Substitutions in a minibinder against a putative Bacillales lipoprotein

The target is a putative lipoprotein from Bacillales, or possibly one domain of it.

Target sequence: MKKIVIPTLSIILLFGCSYEDEQDELGELSSEPLEVEIFLEPDVQVDESVEVETEVTQGGKPVDDAHEVEFEIRVADTEEGIFIEAEPQGDGIYSISYSFAEDGIYEVQSHVTARGMHIMPVETVKVHP

Starting binder sequence: QDERVYLLGRIKKKNNGGYNVEIEVITPEELRSISSRGSEYIGFRIPRSELDEDIQRQLEEIVEEFLESPKEKYRRFAEVLREALERRRQQ

Predicted complex (target, then binder):
Amino acid sequence: MKKIVIPTLSIILLFGCSYEDEQDELGELSSEPLEVEIFLEPDVQVDESVEVETEVTQGGKPVDDAHEVEFEIRVADTEEGIFIEAEPQGDGIYSISYSFAEDGIYEVQSHVTARGMHIMPVETVKVHP
Amino acid sequence: QDERVYLLGRIKKKNNGGYNVEIEVITPEELRSISSRGSEYIGFRIPRSELDEDIQRQLEEIVEEFLESPKEKYRRFAEVLREALERRRQQ
Repeated sequence: MKKIVIPTLSIILLFGCSYEDEQDELGELSSEPLEVEIFLEPDVQVDESVEVETEVTQGGKPVDDAHEVEFEIRVADTEEGIFIEAEPQGDGIYSISYSFAEDGIYEVQSHVTARGMHIMPVETVKVHP
Repeated sequence: QDERVYLLGRIKKKNNGGYNVEIEVITPEELRSISSRGSEYIGFRIPRSELDEDIQRQLEEIVEEFLESPKEKYRRFAEVLREALERRRQQ
């Protein structure tokens, strides 16, 4: 009887059948985990332009069609972060070029949506004066 | 307007190795405010419908794939998510 409460499923069919975002939802039963890593120098200088990269793979294969890739950059202990949209580079790599205006300890977190998953790894960077 | 929510595992590395994982369901509006000093997240973007049997079945099947991941954080996420899904079935 609890499965008869499928009016939720019926409502989804009425609203979701023409919705283009279904490709980003769960529907692939045998999908391997989406894996996301950040590549970033752990120590950088103020005003140095650095590349911040995130790699997106599934089953060891690059994912070049992620629906959302952003970097959140924030001071580890005091300030709100900023969000920067990453540029696809191919081979599952998405990147930004960034320079830090002030020394300190920062967290860099990528926000990746692909294959129905949402993955947010985080790395710490020390910015030297 | 987005018709989805995020089913996330908040992941923290333990001092002695291994990972603590807490399962959360959050809205897109909340995603930007969950600021996670030092926490990683692994999870899914799922339809807004709750307690949907089809979604739970799909998650249970995907969890079995994640339990075989070469990465410990994914395996630990899968273990915790599986337990959470089992508890929901008992309700």

All structures and rankings here come from computed predictions of the interface, not from measurements.

The first variant combined I42G and R45K. Binder Ile42 had rested against target Ile119, and the backbone of binder Arg45 had hydrogen-bonded to that of target Gly116. The variant ranked far lower than the start and could not be placed reliably on the target. Glycine removes a hydrophobic side chain and loosens the backbone, which makes it a likelier cause than the conservative change to lysine.

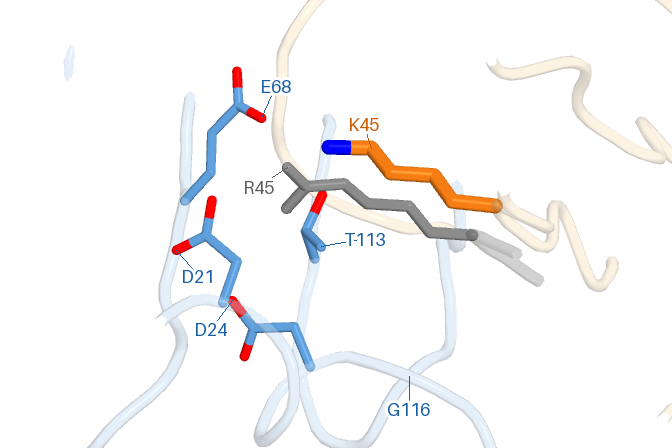
R45K laid onto the earlier pose near target Asp24, Thr113 and Gly116, with the old side chain gray, the new one orange and target residues blue. Only one of the repeated predictions is pictured each time, with dashes for its possible hydrogen bonds; the discussion ignores those that don't recur across predictions.

Next came D54S and F66W. Binder Asp54 had no steady target contact, while Phe66 lay against target Pro33 and Met117. This variant ranked higher, and both substitutions were carried forward. Trp66 kept those contacts and added a hydrogen bond to the backbone of target Ser31, which its ring NH can donate and phenylalanine cannot. Binder Glu65 also gained a bond to Ser31. Ser54 stayed out of contact, so tryptophan was the more plausible contributor.

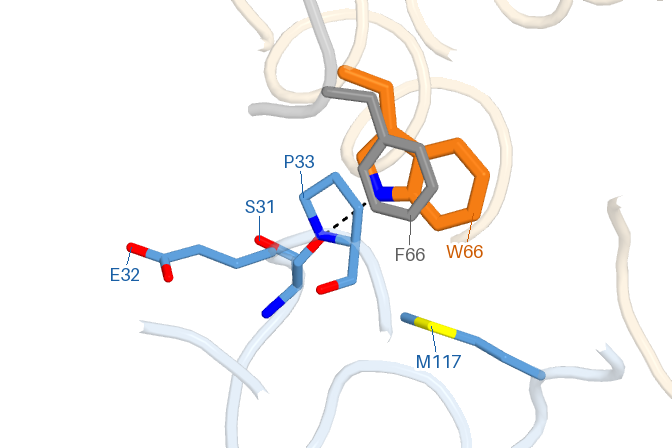
F66W with target Ser31, Glu32, Pro33 and Met117.

S36T and Y41F were then tried together. Binder Ser36 had grazed target Glu72 and Arg74, and Tyr41 had met target Met120 through both packing and a backbone hydrogen bond. The ranking was essentially unchanged, and the variant was not kept. The pose shifted and Thr36 hydrogen-bonded to target Arg74 and Gln109. Phe41 preserved both Met120 contacts, suggesting that the hydroxyl was dispensable.

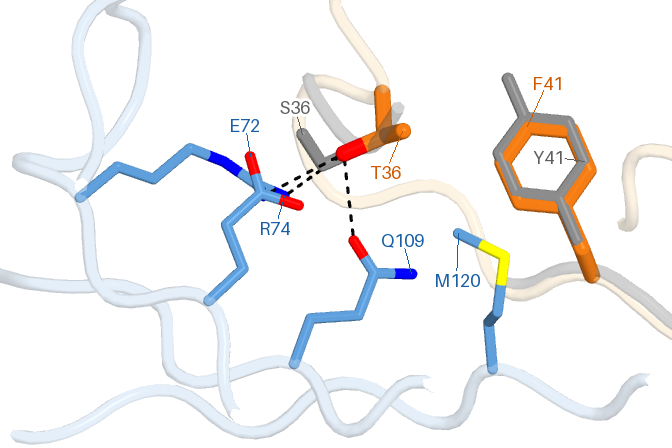
Y41F and S36T with target Glu72, Arg74, Gln109 and Met120.

In the same binder loop, S35D and R37V replaced a serine bonded to target Glu72 and an arginine that brushed target Arg74 and Glu107. The result ranked level with the best design so far, which stayed in place. Asp35 sat near the like charge of target Glu79, and Val37 touched target Asp77. This loop may have enough freedom to absorb an imperfect charge match.

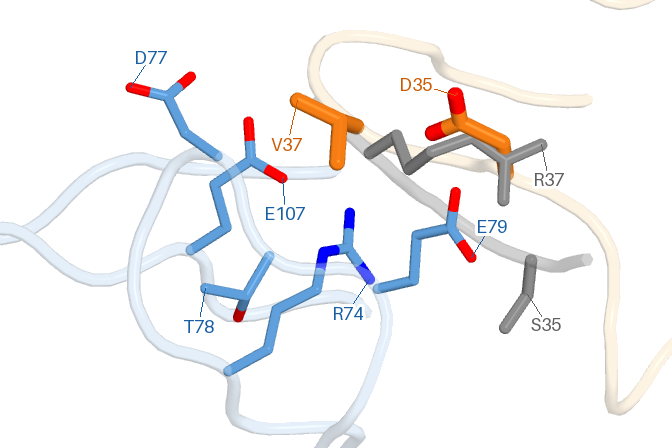
S35D and R37V with target Arg74, Asp77 and Glu79, the old binder laid onto the new pose.

Another variant paired R4Y with I62T. Binder Arg4 had only skimmed target Glu22, whereas Ile62 had leaned on target Leu26 and Ser31. The ranking hardly moved, and neither substitution was retained. Tyr4 found no steady partner and Thr62 kept just a light touch on Ser31, so the original contacts probably contributed little.

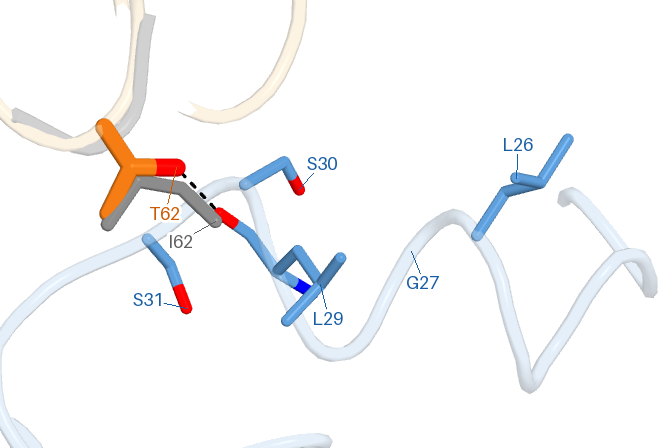
I62T with target Leu26, Gly27 and Ser31.

G43E and I62V altered that isoleucine again, along with a binder glycine whose backbone hydrogen-bonded to that of target His118. This pair ranked far lower, with no dependable pose. Since position 62 had tolerated threonine, which resembles valine in shape, suspicion fell on Glu43. Where two backbones approach so closely, there may be no room for a large, charged side chain.

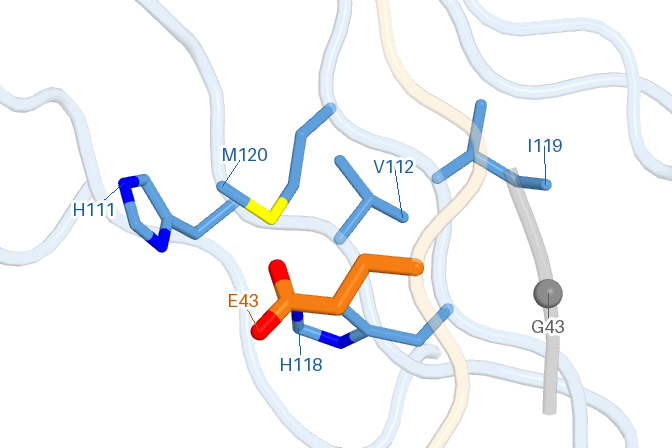
G43E laid onto the earlier pose, with target His111, His118, Ile119 and Met120.

R45E and W66V followed. Binder Arg45 had touched target Thr113 and bonded to Gly116, while Trp66 had engaged target Ser31, Pro33 and Met117. The ranking fell far below the best design so far, and the modelled placement became uncertain. Valine cannot cover the same surface as tryptophan, and glutamate brings negative charge to an acidic target. Either could have contributed.

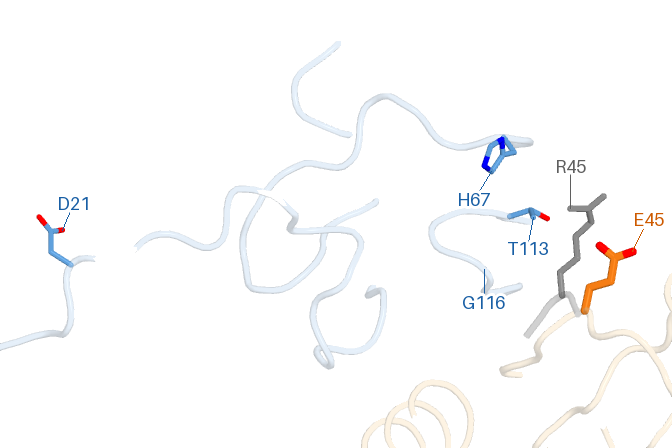
R45E with target Asp21, His67, Thr113 and Gly116.

With S35R and Y41I, the binder exchanged the serine bonded to target Glu72 and the aromatic ring beside target Met120. The variant ranked far lower. Yet Arg35 formed a salt bridge with target Glu79, and Ile41 kept both Met120 contacts, although binder Leu31 lost its own contact with Met120. The contacts do not fully explain the drop. One possibility is that position 41 needs a flat ring, which phenylalanine had supplied and branched isoleucine did not.

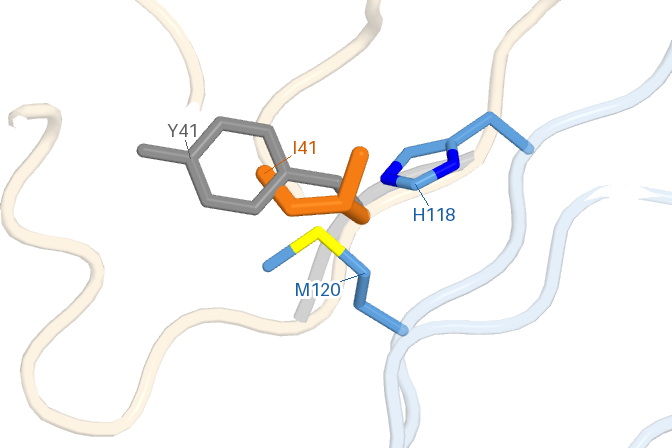
Y41I with target His118 and Met120, the old binder laid onto the new pose.

The next substitutions were R32Y and L59F. Binder Arg32 had formed a salt bridge with target Glu70 and lain against Phe83, and Leu59 had just reached target Leu26. This combination ranked lower. In a shifted pose, Tyr32 still touched Phe83 but could not form the salt bridge, and Phe59 had no steady contact. Losing the charge pair was a reasonable explanation, though the bulkier Phe59 may also have mattered.

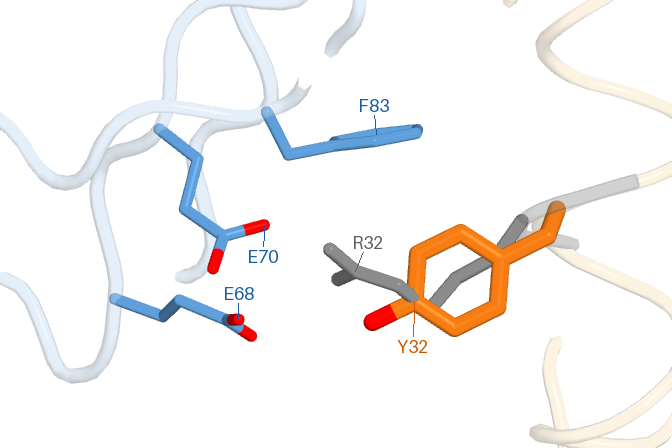
R32Y with target Glu68, Glu70 and Phe83.

S35W and F44M changed the binder serine bonded to target Glu72 and a phenylalanine resting on target Leu26 and Met117. The variant ranked about the same and was set aside. Trp35 lay along target Glu79 and Glu80, while Met44 retained only Leu26. Both positions seemed tolerant, unless a gain at one hid a loss at the other.

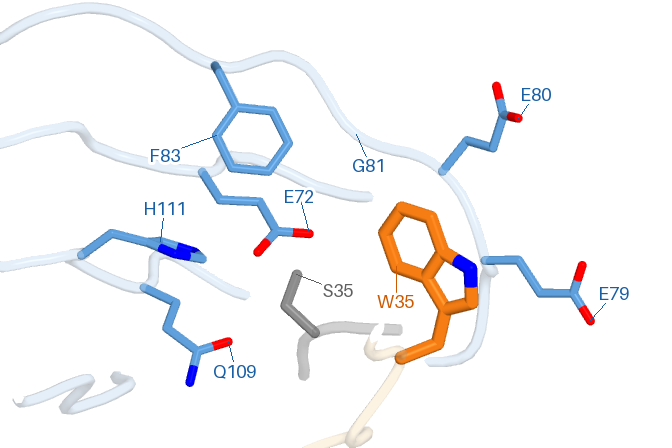
S35W with target Glu72, Glu79 and Glu80.

Then came E65V and Y74F. Binder Glu65 had hydrogen-bonded to target Ser31 but sat near the like charge of target Glu32. Binder Tyr74 had touched target Pro33 and bonded to the backbone of Leu34. Ranking higher, this variant became the best design so far. Val65 still contacted Ser31 and Glu32, and Phe74 lay against Pro33 and Glu35. Two hydrogen bonds were gone, so relief of charge repulsion, perhaps helped by altered ring packing, may have outweighed them.

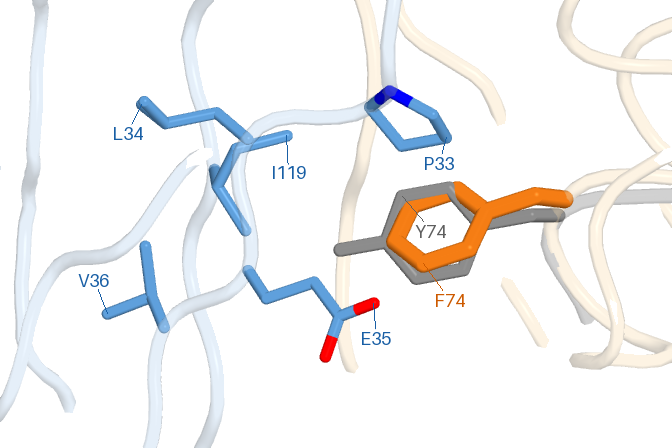
Y74F with target Pro33, Leu34 and Glu35.

V25E was next combined with the reversion F74Y. Binder Val25 had no steady target contact, and Phe74 had touched target Pro33 and Glu35. The pair ranked lower. Tyr74 regained the bond to target Leu34 and lost Glu35, while Glu25 remained out of contact. Any effect of Glu25 was presumably indirect, through the binder's fold or overall charge.

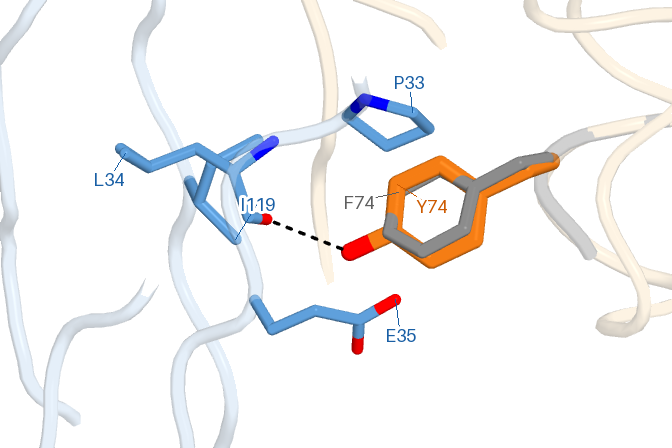
F74Y with target Pro33, Leu34 and Glu35.

F74Y was also tried with Y41F, swapping the binder's rings beside target Pro33 and Met120. This time the ranking held steady, and the best design so far was unchanged. Phe41 kept its Met120 contacts, and Tyr74 again traded target Glu35 for the Leu34 bond. Tyrosine at 74 thus seemed to cost little, hinting that Val65 mattered more to the earlier gain.

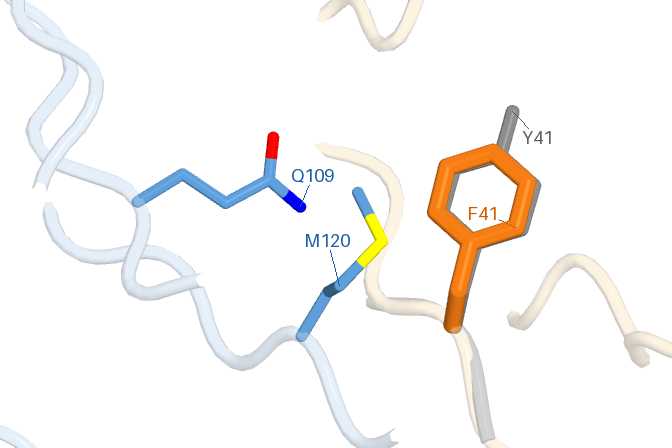
Y41F with target Gln109 and Met120.

The pair S36T and Y41F returned in the newer background, where binder Ser36 had a backbone hydrogen bond with target Arg74 and Tyr41 still met target Met120. It ranked no differently and was not adopted. Thr36 bonded to target Arg74 and Gln109, and Phe41 behaved as before. Extra polar bonds here may only replace bonds to water.

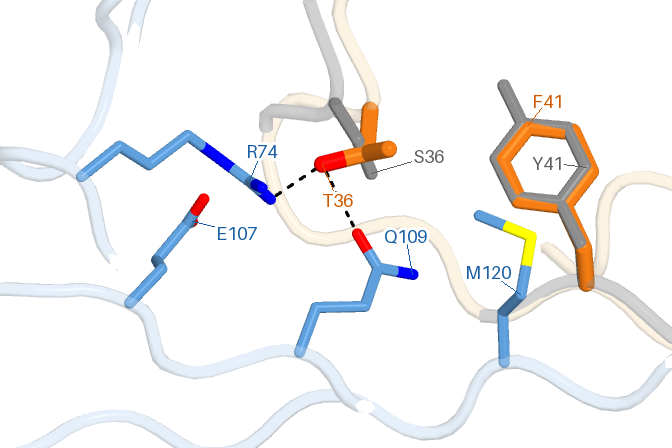
Y41F and S36T with target Arg74, Gln109 and Met120, the old binder laid onto the new pose.

I42P and R45F replaced the binder isoleucine against target Ile119 and the arginine that now bonded to target His67 as well as contacting Thr113 and Gly116. The variant ranked far lower, and no trustworthy pose emerged. Proline may have distorted the stretch that pairs with the target's backbone, and phenylalanine cannot reproduce arginine's side-chain hydrogen bond. Their effects could not be separated.

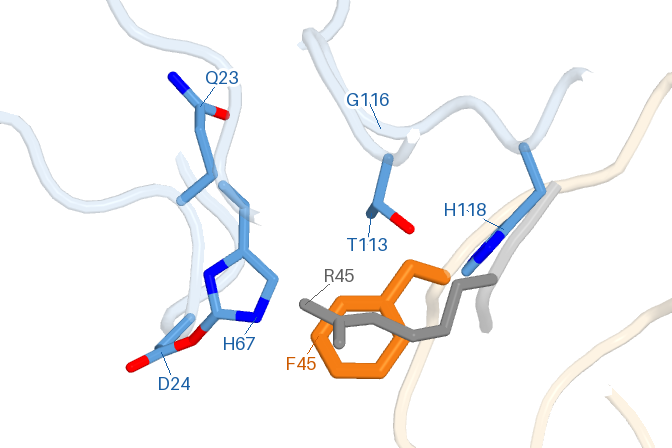
R45F with target Asp24, His67, Thr113 and Gly116.

L8E and I46T made two binder strand residues polar. Leu8 had rested on target His118, and Ile46 had lightly touched target Leu26. A far lower ranking resulted. The pose shifted, with Glu8 hydrogen-bonding to His118 and Thr46 grazing target Glu25. The new bond apparently could not make up for lost hydrophobic packing, whether at the interface or within the binder.

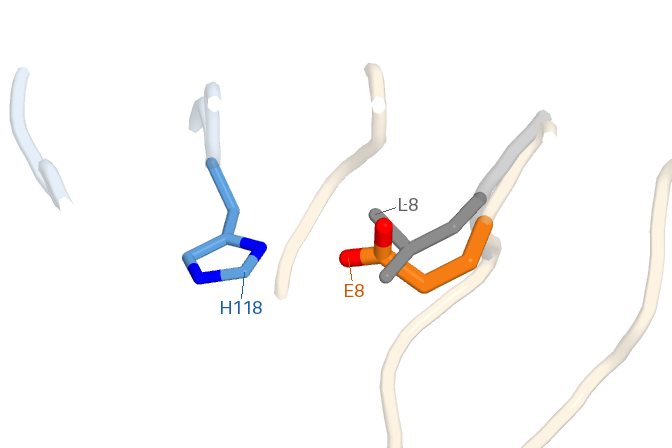
L8E with target His118, the old binder laid onto the new pose.

V25E was then paired with Y41F, changing the binder valine that lacked target contacts and the tyrosine beside target Met120. The variant ranked on a par with the best design so far and was not kept. Glu25 again touched nothing steadily, and Phe41 held Met120, though binder Leu31 lost it. V25E and F74Y had each been tolerated alongside Y41F, so their joint decline may have reflected small costs adding up, which the contacts did not resolve.

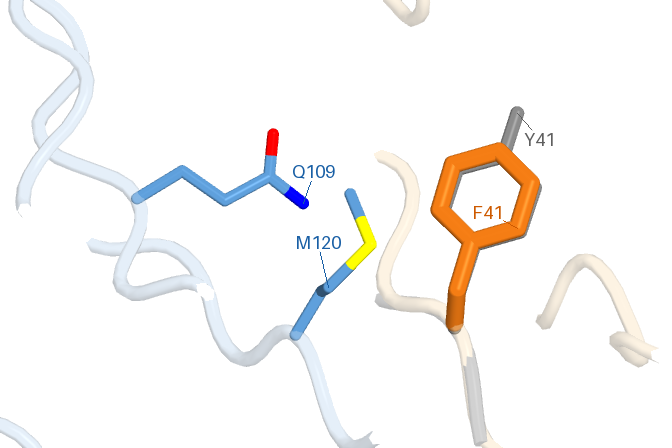
Y41F with target Gln109 and Met120.

R45E and F74Y changed the binder arginine at target His67, Thr113 and Gly116, and the phenylalanine at target Pro33 and Glu35. This variant ranked lower. Glu45 kept Thr113 and the Gly116 backbone bond but lost His67, while Tyr74 again exchanged Glu35 for Leu34. The lost bond and reversed charge were plausible causes, although Tyr74 may have contributed. Because the pose survived, the earlier collapse with R45E probably owed much to W66V.

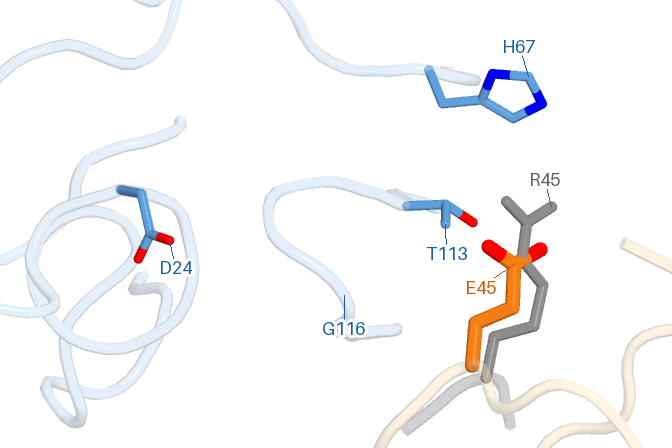
R45E with target Asp24, His67, Thr113 and Gly116.

The best design overall carried D54S, E65V, F66W and Y74F. It ranked higher than the start and had a confidently predicted interface.

Final binder sequence: QDERVYLLGRIKKKNNGGYNVEIEVITPEELRSISSRGSEYIGFRIPRSELDESIQRQLEEIVEVWLESPKEKFRRFAEVLREALERRRQQ

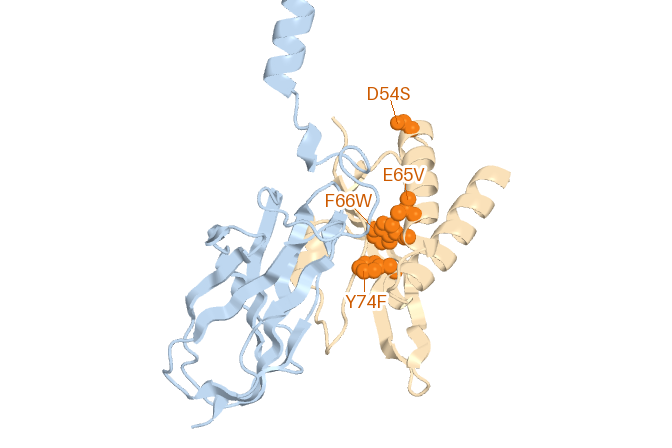
The final complex, with the target pale blue, the binder pale orange and side chains that differ from the start as orange spheres.

The predictions favor a binder whose residues 41, 43 and 45 pair backbone to backbone with target Met120, His118 and Gly116. Along that stretch, they favor an aromatic ring at 41, isoleucine at 42 against target Ile119, glycine at 43 and arginine at 45. Nearby, the preferred designs kept binder Leu8 against target His118 and binder Arg32 paired with target Glu68 and Glu70. At the target loop from Ser31 to Pro33, they had tryptophan at binder position 66, uncharged valine at 65 and a ring at 74.

Binder positions 35 to 37 offered little predicted gain, and added hydrogen bonds or salt bridges did not guarantee a higher rank. The changes to avoid appear to be glycine or proline at 42, a bulky residue at 43, loss of the rings at 41 or 66, acidic residues at 45 or 65, and polar replacements at 8 and 46. Every variant changed two residues, so these individual preferences remain inferences.